Side-chain replacements in a minibinder against a DUF7344 protein

The target was a DUF7344 domain-containing protein from Halopelagius: MSGAHRLTRATLEPLTLDQKFTLLADRRRRTLVFVLGEVADPVSIGGLGERLVAREEPESALDQSALDDVELELHHVHVPKLAAHDVLEYDAESGVVSRGPRFERVHSWLESVDER

The starting minibinder was: NEMRDILIMLKEFMEALEFIIKTEKDPELKKEAQSAYMHMKSLYDRIENIDEDDKDEAKDLKAQFKILKMFFKDLLEEIKRSR

Predicted complex (target, then binder):
Amino acid sequence: MSGAHRLTRATLEPLTLDQKFTLLADRRRRTLVFVLGEVADPVSIGGLGERLVAREEPESALDQSALDDVELELHHVHVPKLAAHDVLEYDAESGVVSRGPRFERVHSWLESVDER
Amino acid sequence: NEMRDILIMLKEFMEALEFIIKTEKDPELKKEAQSAYMHMKSLYDRIENIDEDDKDEAKDLKAQFKILKMFFKDLLEEIKRSR
Repeated sequence: MSGAHRLTRATLEPLTLDQKFTLLADRRRRTLVFVLGEVADPVSIGGLGERLVAREEPESALDQSALDDVELELHHVHVPKLAAHDVLEYDAESGVVSRGPRFERVHSWLESVDER
Repeated sequence: NEMRDILIMLKEFMEALEFIIKTEKDPELKKEAQSAYMHMKSLYDRIENIDEDDKDEAKDLKAQFKILKMFFKDLLEEIKRSR
């Protein structure tokens, strides 16, 4: 009883307000969370980058320099930050990303902000 | 002007947060109020110093305001539930 209860309640604590702001103040990270909710995981960083550019700057969707810049930013900045807070899981060996245990709470929260 | 309206609202939110910080007895809620205050003050300063021609930064700062407004709303709801 108590072991199962503790696992259910204590798997992960909710992010604090400070943690949510630090993660989600960045526009690219907000878009990444939305894109990750739209696709089947796992998904490559390159695939995320293509979808980010198509969503944010559709006129740049065929611009390889823009795609390369976004992919570099995802790899070095955004994916590590989201992974450190368990919003996504990143397999560096294969280069693919999956939804992490905090993803659904963060995604739902962002949807409520944007809809308001 | 929309940015001026945001500055007015940030000032009002920060004043409310100062009251919460001084009166709230729950240390975790007080800590959250202090964090919200610091983020709102930082945003206030950035909006005051924005280059009027930087449309991309203006859009980003407005998005950050929406996020902070929602954090403030969430904090108020949590305080109401803790009574």

Every structure and every effect on binding described here was predicted by computer, and none was measured.

The first design changed glutamate 32 to tryptophan and glutamine 64 to tryptophan. Glu32, on the binder's second helix, had rested against target Leu17 and hydrogen-bonded to its backbone, while Gln64, on the third, had touched target Phe21 and Ala25. With these replacements, predicted binding weakened greatly, and the starting sequence remained the reference. No reliable complex emerged, perhaps because the large rings lacked room.

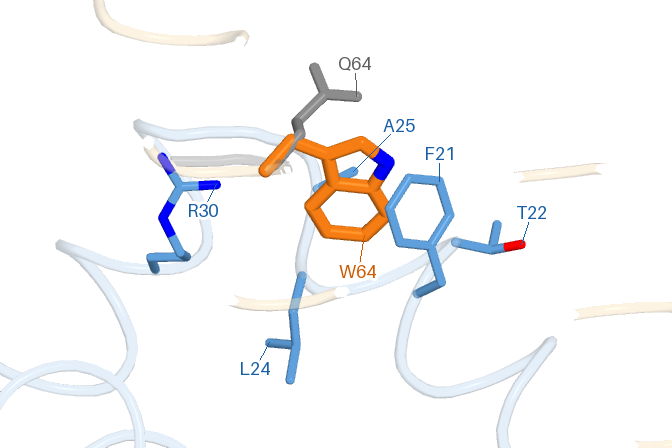
Glutamine 64 (gray) to tryptophan (orange), laid onto the earlier pose, with target Phe21, Ala25 and Arg30 in blue. Here and below, any dashes link polar atoms that lie close in one sampled model; the text goes by what most predictions agree on, which may be fewer bonds.

The second design changed only glutamate 32 to arginine, beside target Leu17. The predicted call was worse. The binder's placement was uncertain, but a long, positive side chain may be a poor partner for that stretch of backbone.

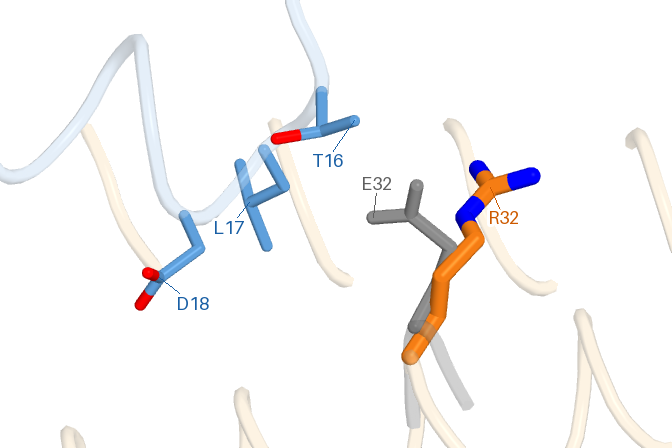
Glutamate 32 to arginine, with target Thr16, Leu17 and Asp18.

Next came glutamate 32 to valine, leucine 68 to tryptophan and phenylalanine 71 to aspartate. On the third helix, Leu68 had touched target Phe21, and Phe71 had met target Leu17, Lys20, Phe21 and Trp109. Against the reference, modelled binding was judged far worse. No dependable pose was found. Putting a charge into that largely oily patch was one plausible cause.

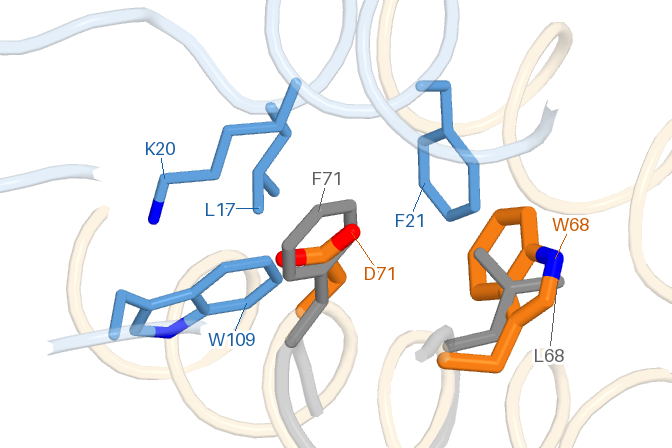
Phenylalanine 71 to aspartate and leucine 68 to tryptophan, with target Leu17, Phe21 and Trp109.

The fourth design changed lysine 66 to arginine on the third helix, where the lysine had grazed target Val113. Predicted affinity rose, and this became the reference. Arg66 only brushed target Val113 and Arg116, so the contacts did not explain the gain.

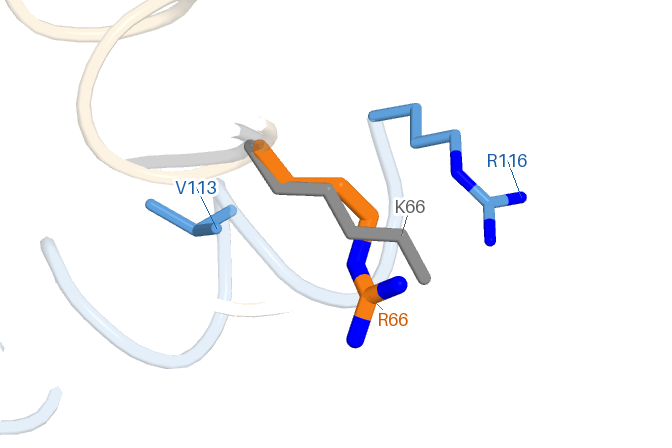
Lysine 66 to arginine, with target Val113 and Arg116.

The fifth design combined glutamate 32 to valine, isoleucine 67 to leucine and glutamate 78 to glutamine. In the reference, Glu32 hydrogen-bonded to the backbone of target Leu17 and Asp18. On the third helix, Ile67 lay against target Phe21, Arg30 and Trp109, and Glu78 skimmed target Leu17. With these replacements, computed binding weakened sharply. The binder had no convincing placement. Valine's side chain cannot form hydrogen bonds, which may have contributed.

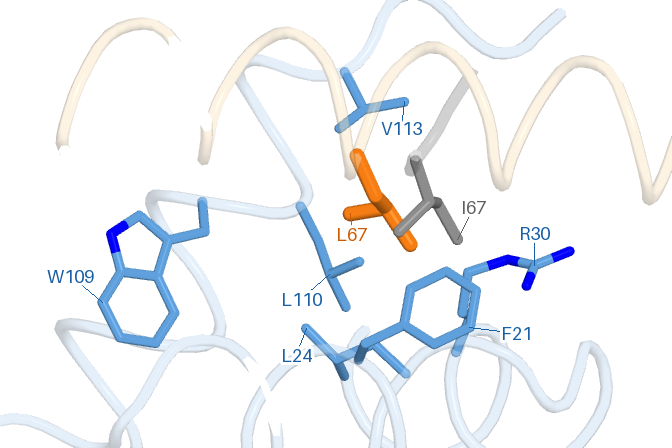
Isoleucine 67 to leucine, with target Phe21, Arg30 and Trp109.

The sixth design paired glutamate 32 to histidine, at that same backbone contact, with methionine 70 to leucine. Met70, on the third helix, had leaned on target Trp109, Ser112 and Val113. The predicted call was far worse. Without a trustworthy structure, the loss could not be traced to either replacement.

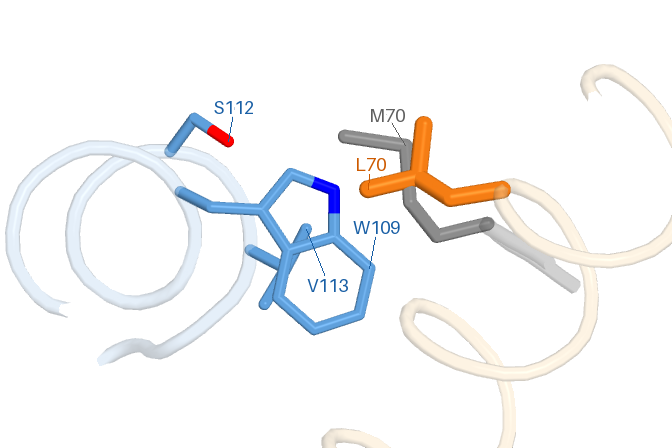
Methionine 70 to leucine, with target Trp109, Ser112 and Val113.

The seventh design changed glutamate 32 to aspartate, beside target Thr16, Leu17 and Asp18, and isoleucine 67 to leucine, beside target Phe21, Arg30 and Trp109. Its modelled binding was judged far better than the reference's, and both replacements were carried forward.

Asp32 kept the hydrogen bond to the backbone of target Leu17, while Leu67 sat among target Phe21, Leu24, Leu110 and Val113. Binder Ala36 now touched target Leu17 and binder Arg66 hydrogen-bonded to the backbone of target Val113, although binder Ser35 lost its bond to target Asp18. The shorter acid may have drawn the second helix closer, and leucine, which branches farther from the backbone than isoleucine, may have suited the hydrophobic cluster. Leucine had also appeared in the unsuccessful fifth design, so it did not guarantee a gain.

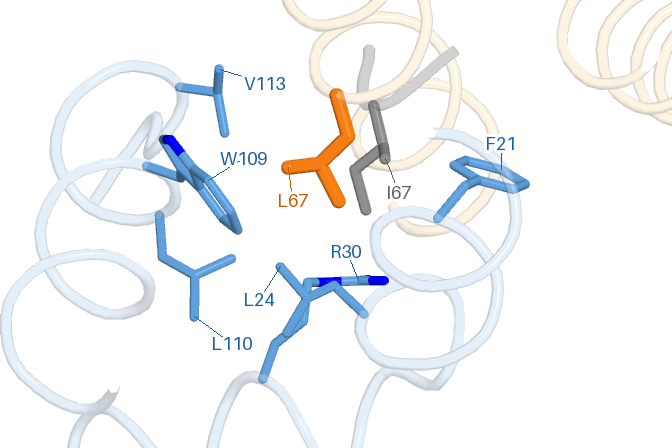
Isoleucine 67 to leucine, with target Phe21, Leu24, Leu110 and Val113.

The eighth design changed glutamate 2 to arginine on the first helix, where the acid had sat near the like charge of target Glu115. Predicted affinity stayed about level, and the reference was kept. Arg2 made no lasting contact, suggesting that the repulsion had mattered little.

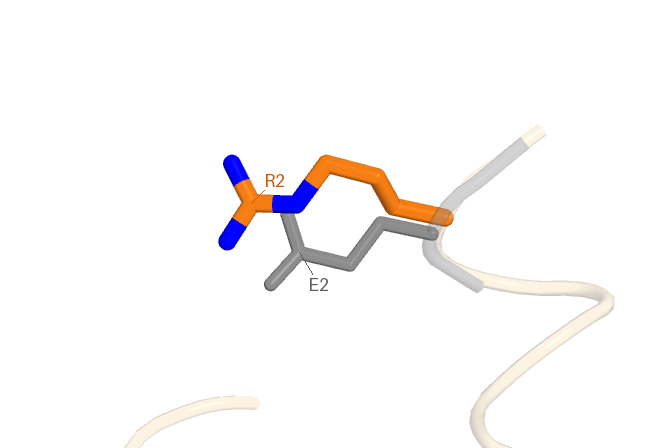
Glutamate 2 to arginine, with no target residue near enough to draw.

The ninth design changed aspartate 32 to phenylalanine, at target Leu17, and leucine 67 to phenylalanine, in the cluster around target Leu24. With the two rings, expected binding weakened greatly. No credible pose resulted, and both crowding and a lost hydrogen bond were possible causes.

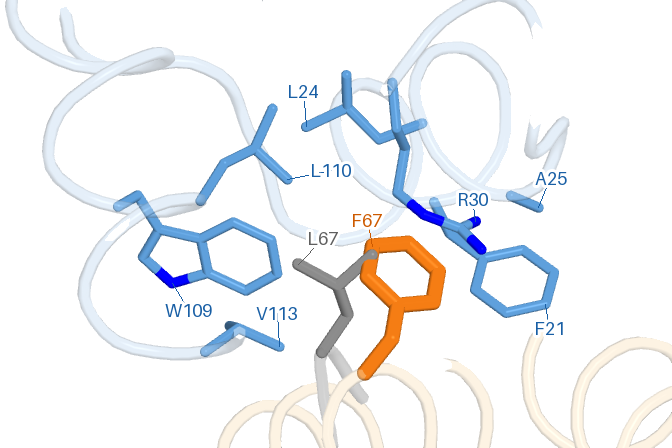
Leucine 67 to phenylalanine, with target Phe21, Leu24 and Trp109.

The tenth design changed only leucine 67 to phenylalanine, within that same cluster. The predicted call was far worse. This replacement alone left the binder without a settled position, suggesting that the site accommodated leucine but not a broad, rigid ring.

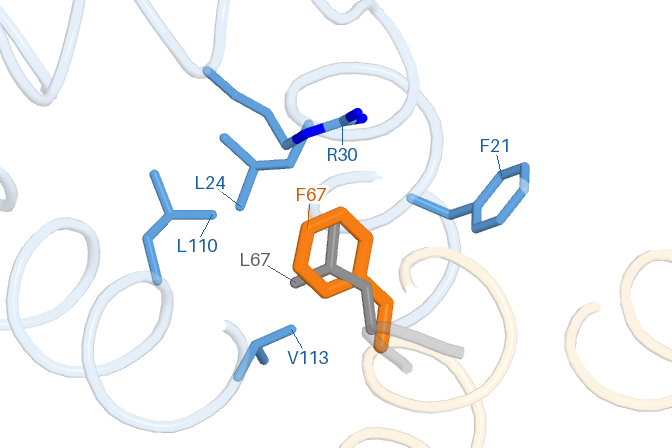
Leucine 67 to phenylalanine, with target Leu24, Leu110 and Val113.

The eleventh design changed aspartate 60 to serine, glutamine 64 to isoleucine and arginine 66 to lysine, all on the third helix. Asp60 had formed a salt bridge with target Arg30, and Gln64 had hydrogen-bonded to the backbone of target Ala25. Arg66 had bonded to the backbone of target Val113 and paired with target Glu115. Against the reference, computed binding was judged far worse. All those polar links vanished, as did the bond from binder Asp32 to target Leu17, while Ile64 touched only target Phe21. The combined losses probably explained the drop.

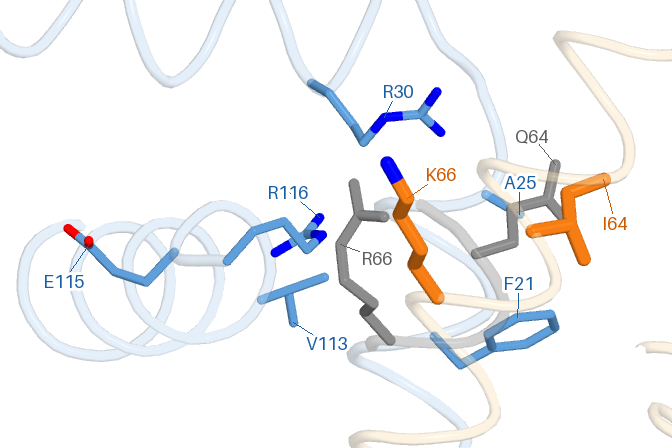
Arginine 66 to lysine and glutamine 64 to isoleucine, with target Phe21, Ala25, Val113 and Glu115.

The twelfth design changed glutamate 18 to glutamine, alanine 63 to isoleucine and glutamine 64 to leucine. Binder Glu18, on the first helix, had no consistent partner, Ala63 had just reached target Arg30, and Gln64 had lain against target Phe21 and Ala25. Predicted affinity rose, and all three replacements entered the reference. Gln18 still had no partner, Ile63 pressed against target Arg30, and Leu64 covered target Phe21 and Ala25 without the hydrogen bond. Added nonpolar packing probably helped, though no replacement was tested alone.

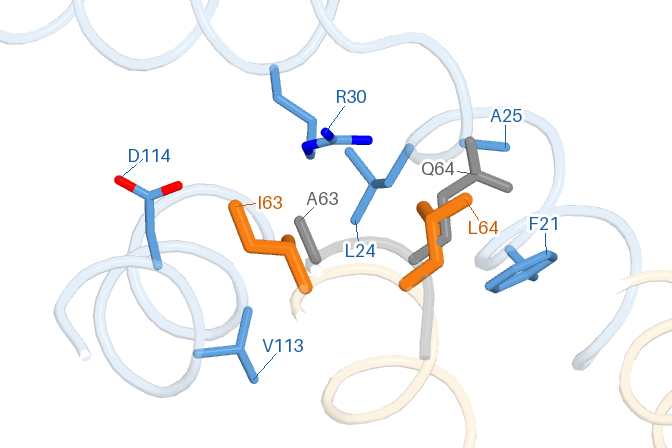
Glutamine 64 to leucine and alanine 63 to isoleucine, with target Phe21, Ala25 and Arg30.

The thirteenth design changed aspartate 32 to alanine, leucine 64 to valine and phenylalanine 71 to leucine, at residues whose target partners included Leu17, Ala25 and Trp109, respectively. With these smaller side chains, modelled binding weakened greatly. Ala32 lost the hydrogen bond and hardly reached target Leu17, and Val64 lost target Ala25. Leu71 kept the ring's partners, but the interface was probably less well filled.

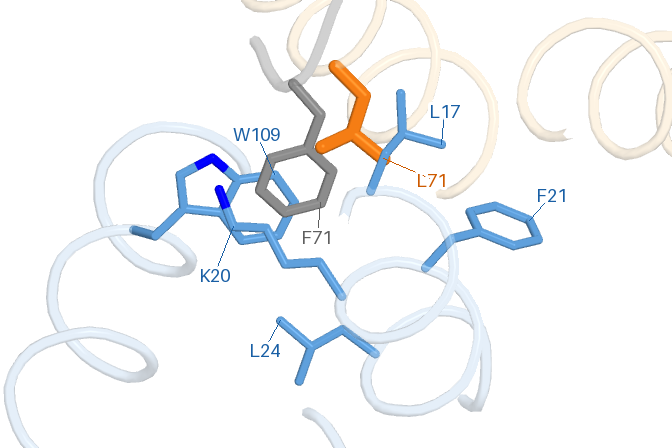
Phenylalanine 71 to leucine, with target Leu17, Lys20, Phe21 and Trp109.

The fourteenth design changed aspartate 32 to glutamate, leucine 67 to phenylalanine and methionine 70 to tryptophan. The old residues had touched the target's Leu17, hydrophobic cluster and Trp109, respectively. The predicted call was far worse. The complex was poorly defined, and Phe67, already damaging alone, may have been reason enough.

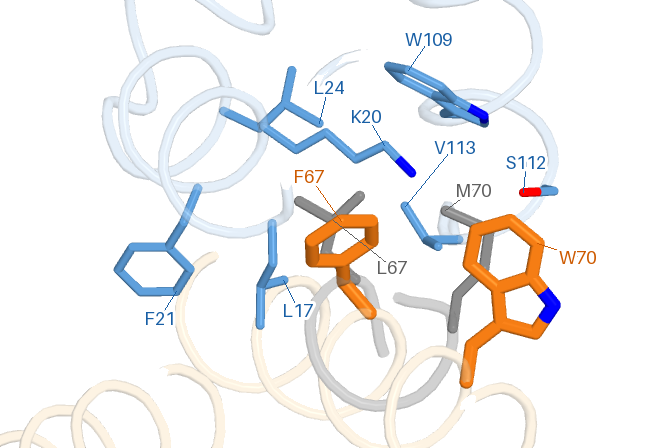
Leucine 67 to phenylalanine and methionine 70 to tryptophan, with target Phe21, Trp109 and Val113.

The fifteenth design changed alanine 36 to isoleucine, histidine 39 to glutamine and leucine 67 to phenylalanine. On the second helix, Ala36 had touched target Leu17, while His39 had hydrogen-bonded to target Asp18 and rested on target Phe21. Against the reference, computed binding was judged far worse. No reliable arrangement appeared, and the presence of Phe67 obscured any effect of the other replacements.

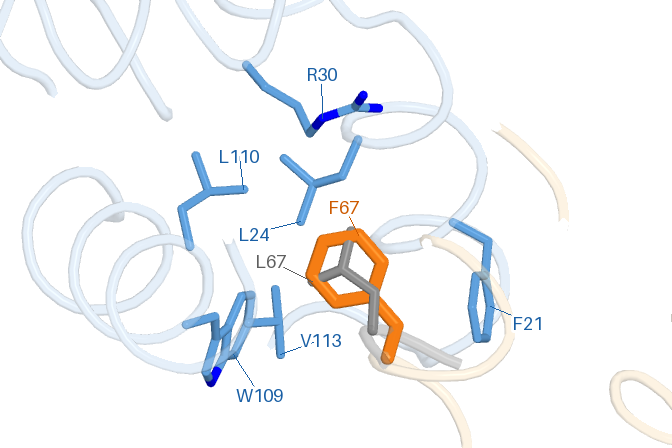
Leucine 67 to phenylalanine, with target Phe21, Leu24 and Leu110.

The sixteenth design changed aspartate 32 to proline, leucine 64 to asparagine and leucine 68 to glutamate. Asp32 had bonded to target Leu17, and both leucines had touched target Phe21. Predicted affinity fell steeply. Pro32 met target Leu17 without a hydrogen bond, and Asn64 bonded to the backbone of target Ala25. Target Phe21 lost binder residues 64 and 67 and now bordered the charged Glu68, probably a poor setting for its ring.

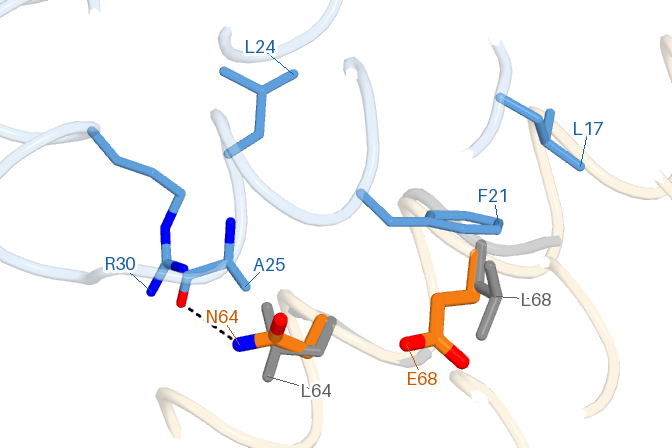
Leucine 64 to asparagine and leucine 68 to glutamate, with target Phe21 and Ala25.

The best design overall was the twelfth, which carried Gln18, Asp32, Ile63, Leu64, Arg66 and Leu67 and was predicted to bind far better than the start: NEMRDILIMLKEFMEALQFIIKTEKDPELKKDAQSAYMHMKSLYDRIENIDEDDKDEAKDLKILFRLLKMFFKDLLEEIKRSR

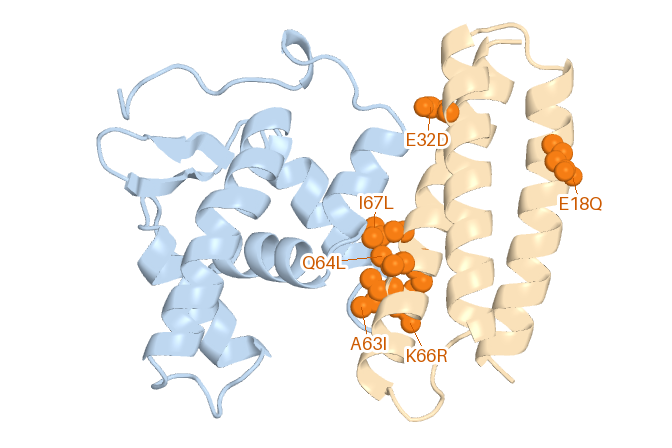
The final complex, with the target pale blue, the binder pale orange and the replaced side chains as orange spheres.

The predictions favored a nonpolar face on the binder's third helix, with Leu64, Leu67, Leu68 and Phe71 around target Phe21, Met70 on target Trp109 and Ile63 against target Arg30. Around it they favored polar links from binder to target: Asp32 to the Leu17 backbone, His39 to Asp18, Asp60 to Arg30 and Arg66 to the Val113 backbone. The clearest things to avoid were phenylalanine at binder position 67 and arginine at 32, each tested alone. Combined replacements also argued, less directly, against losing the short acid at 32, trimming the nonpolar face, or placing charges at 68 and 71.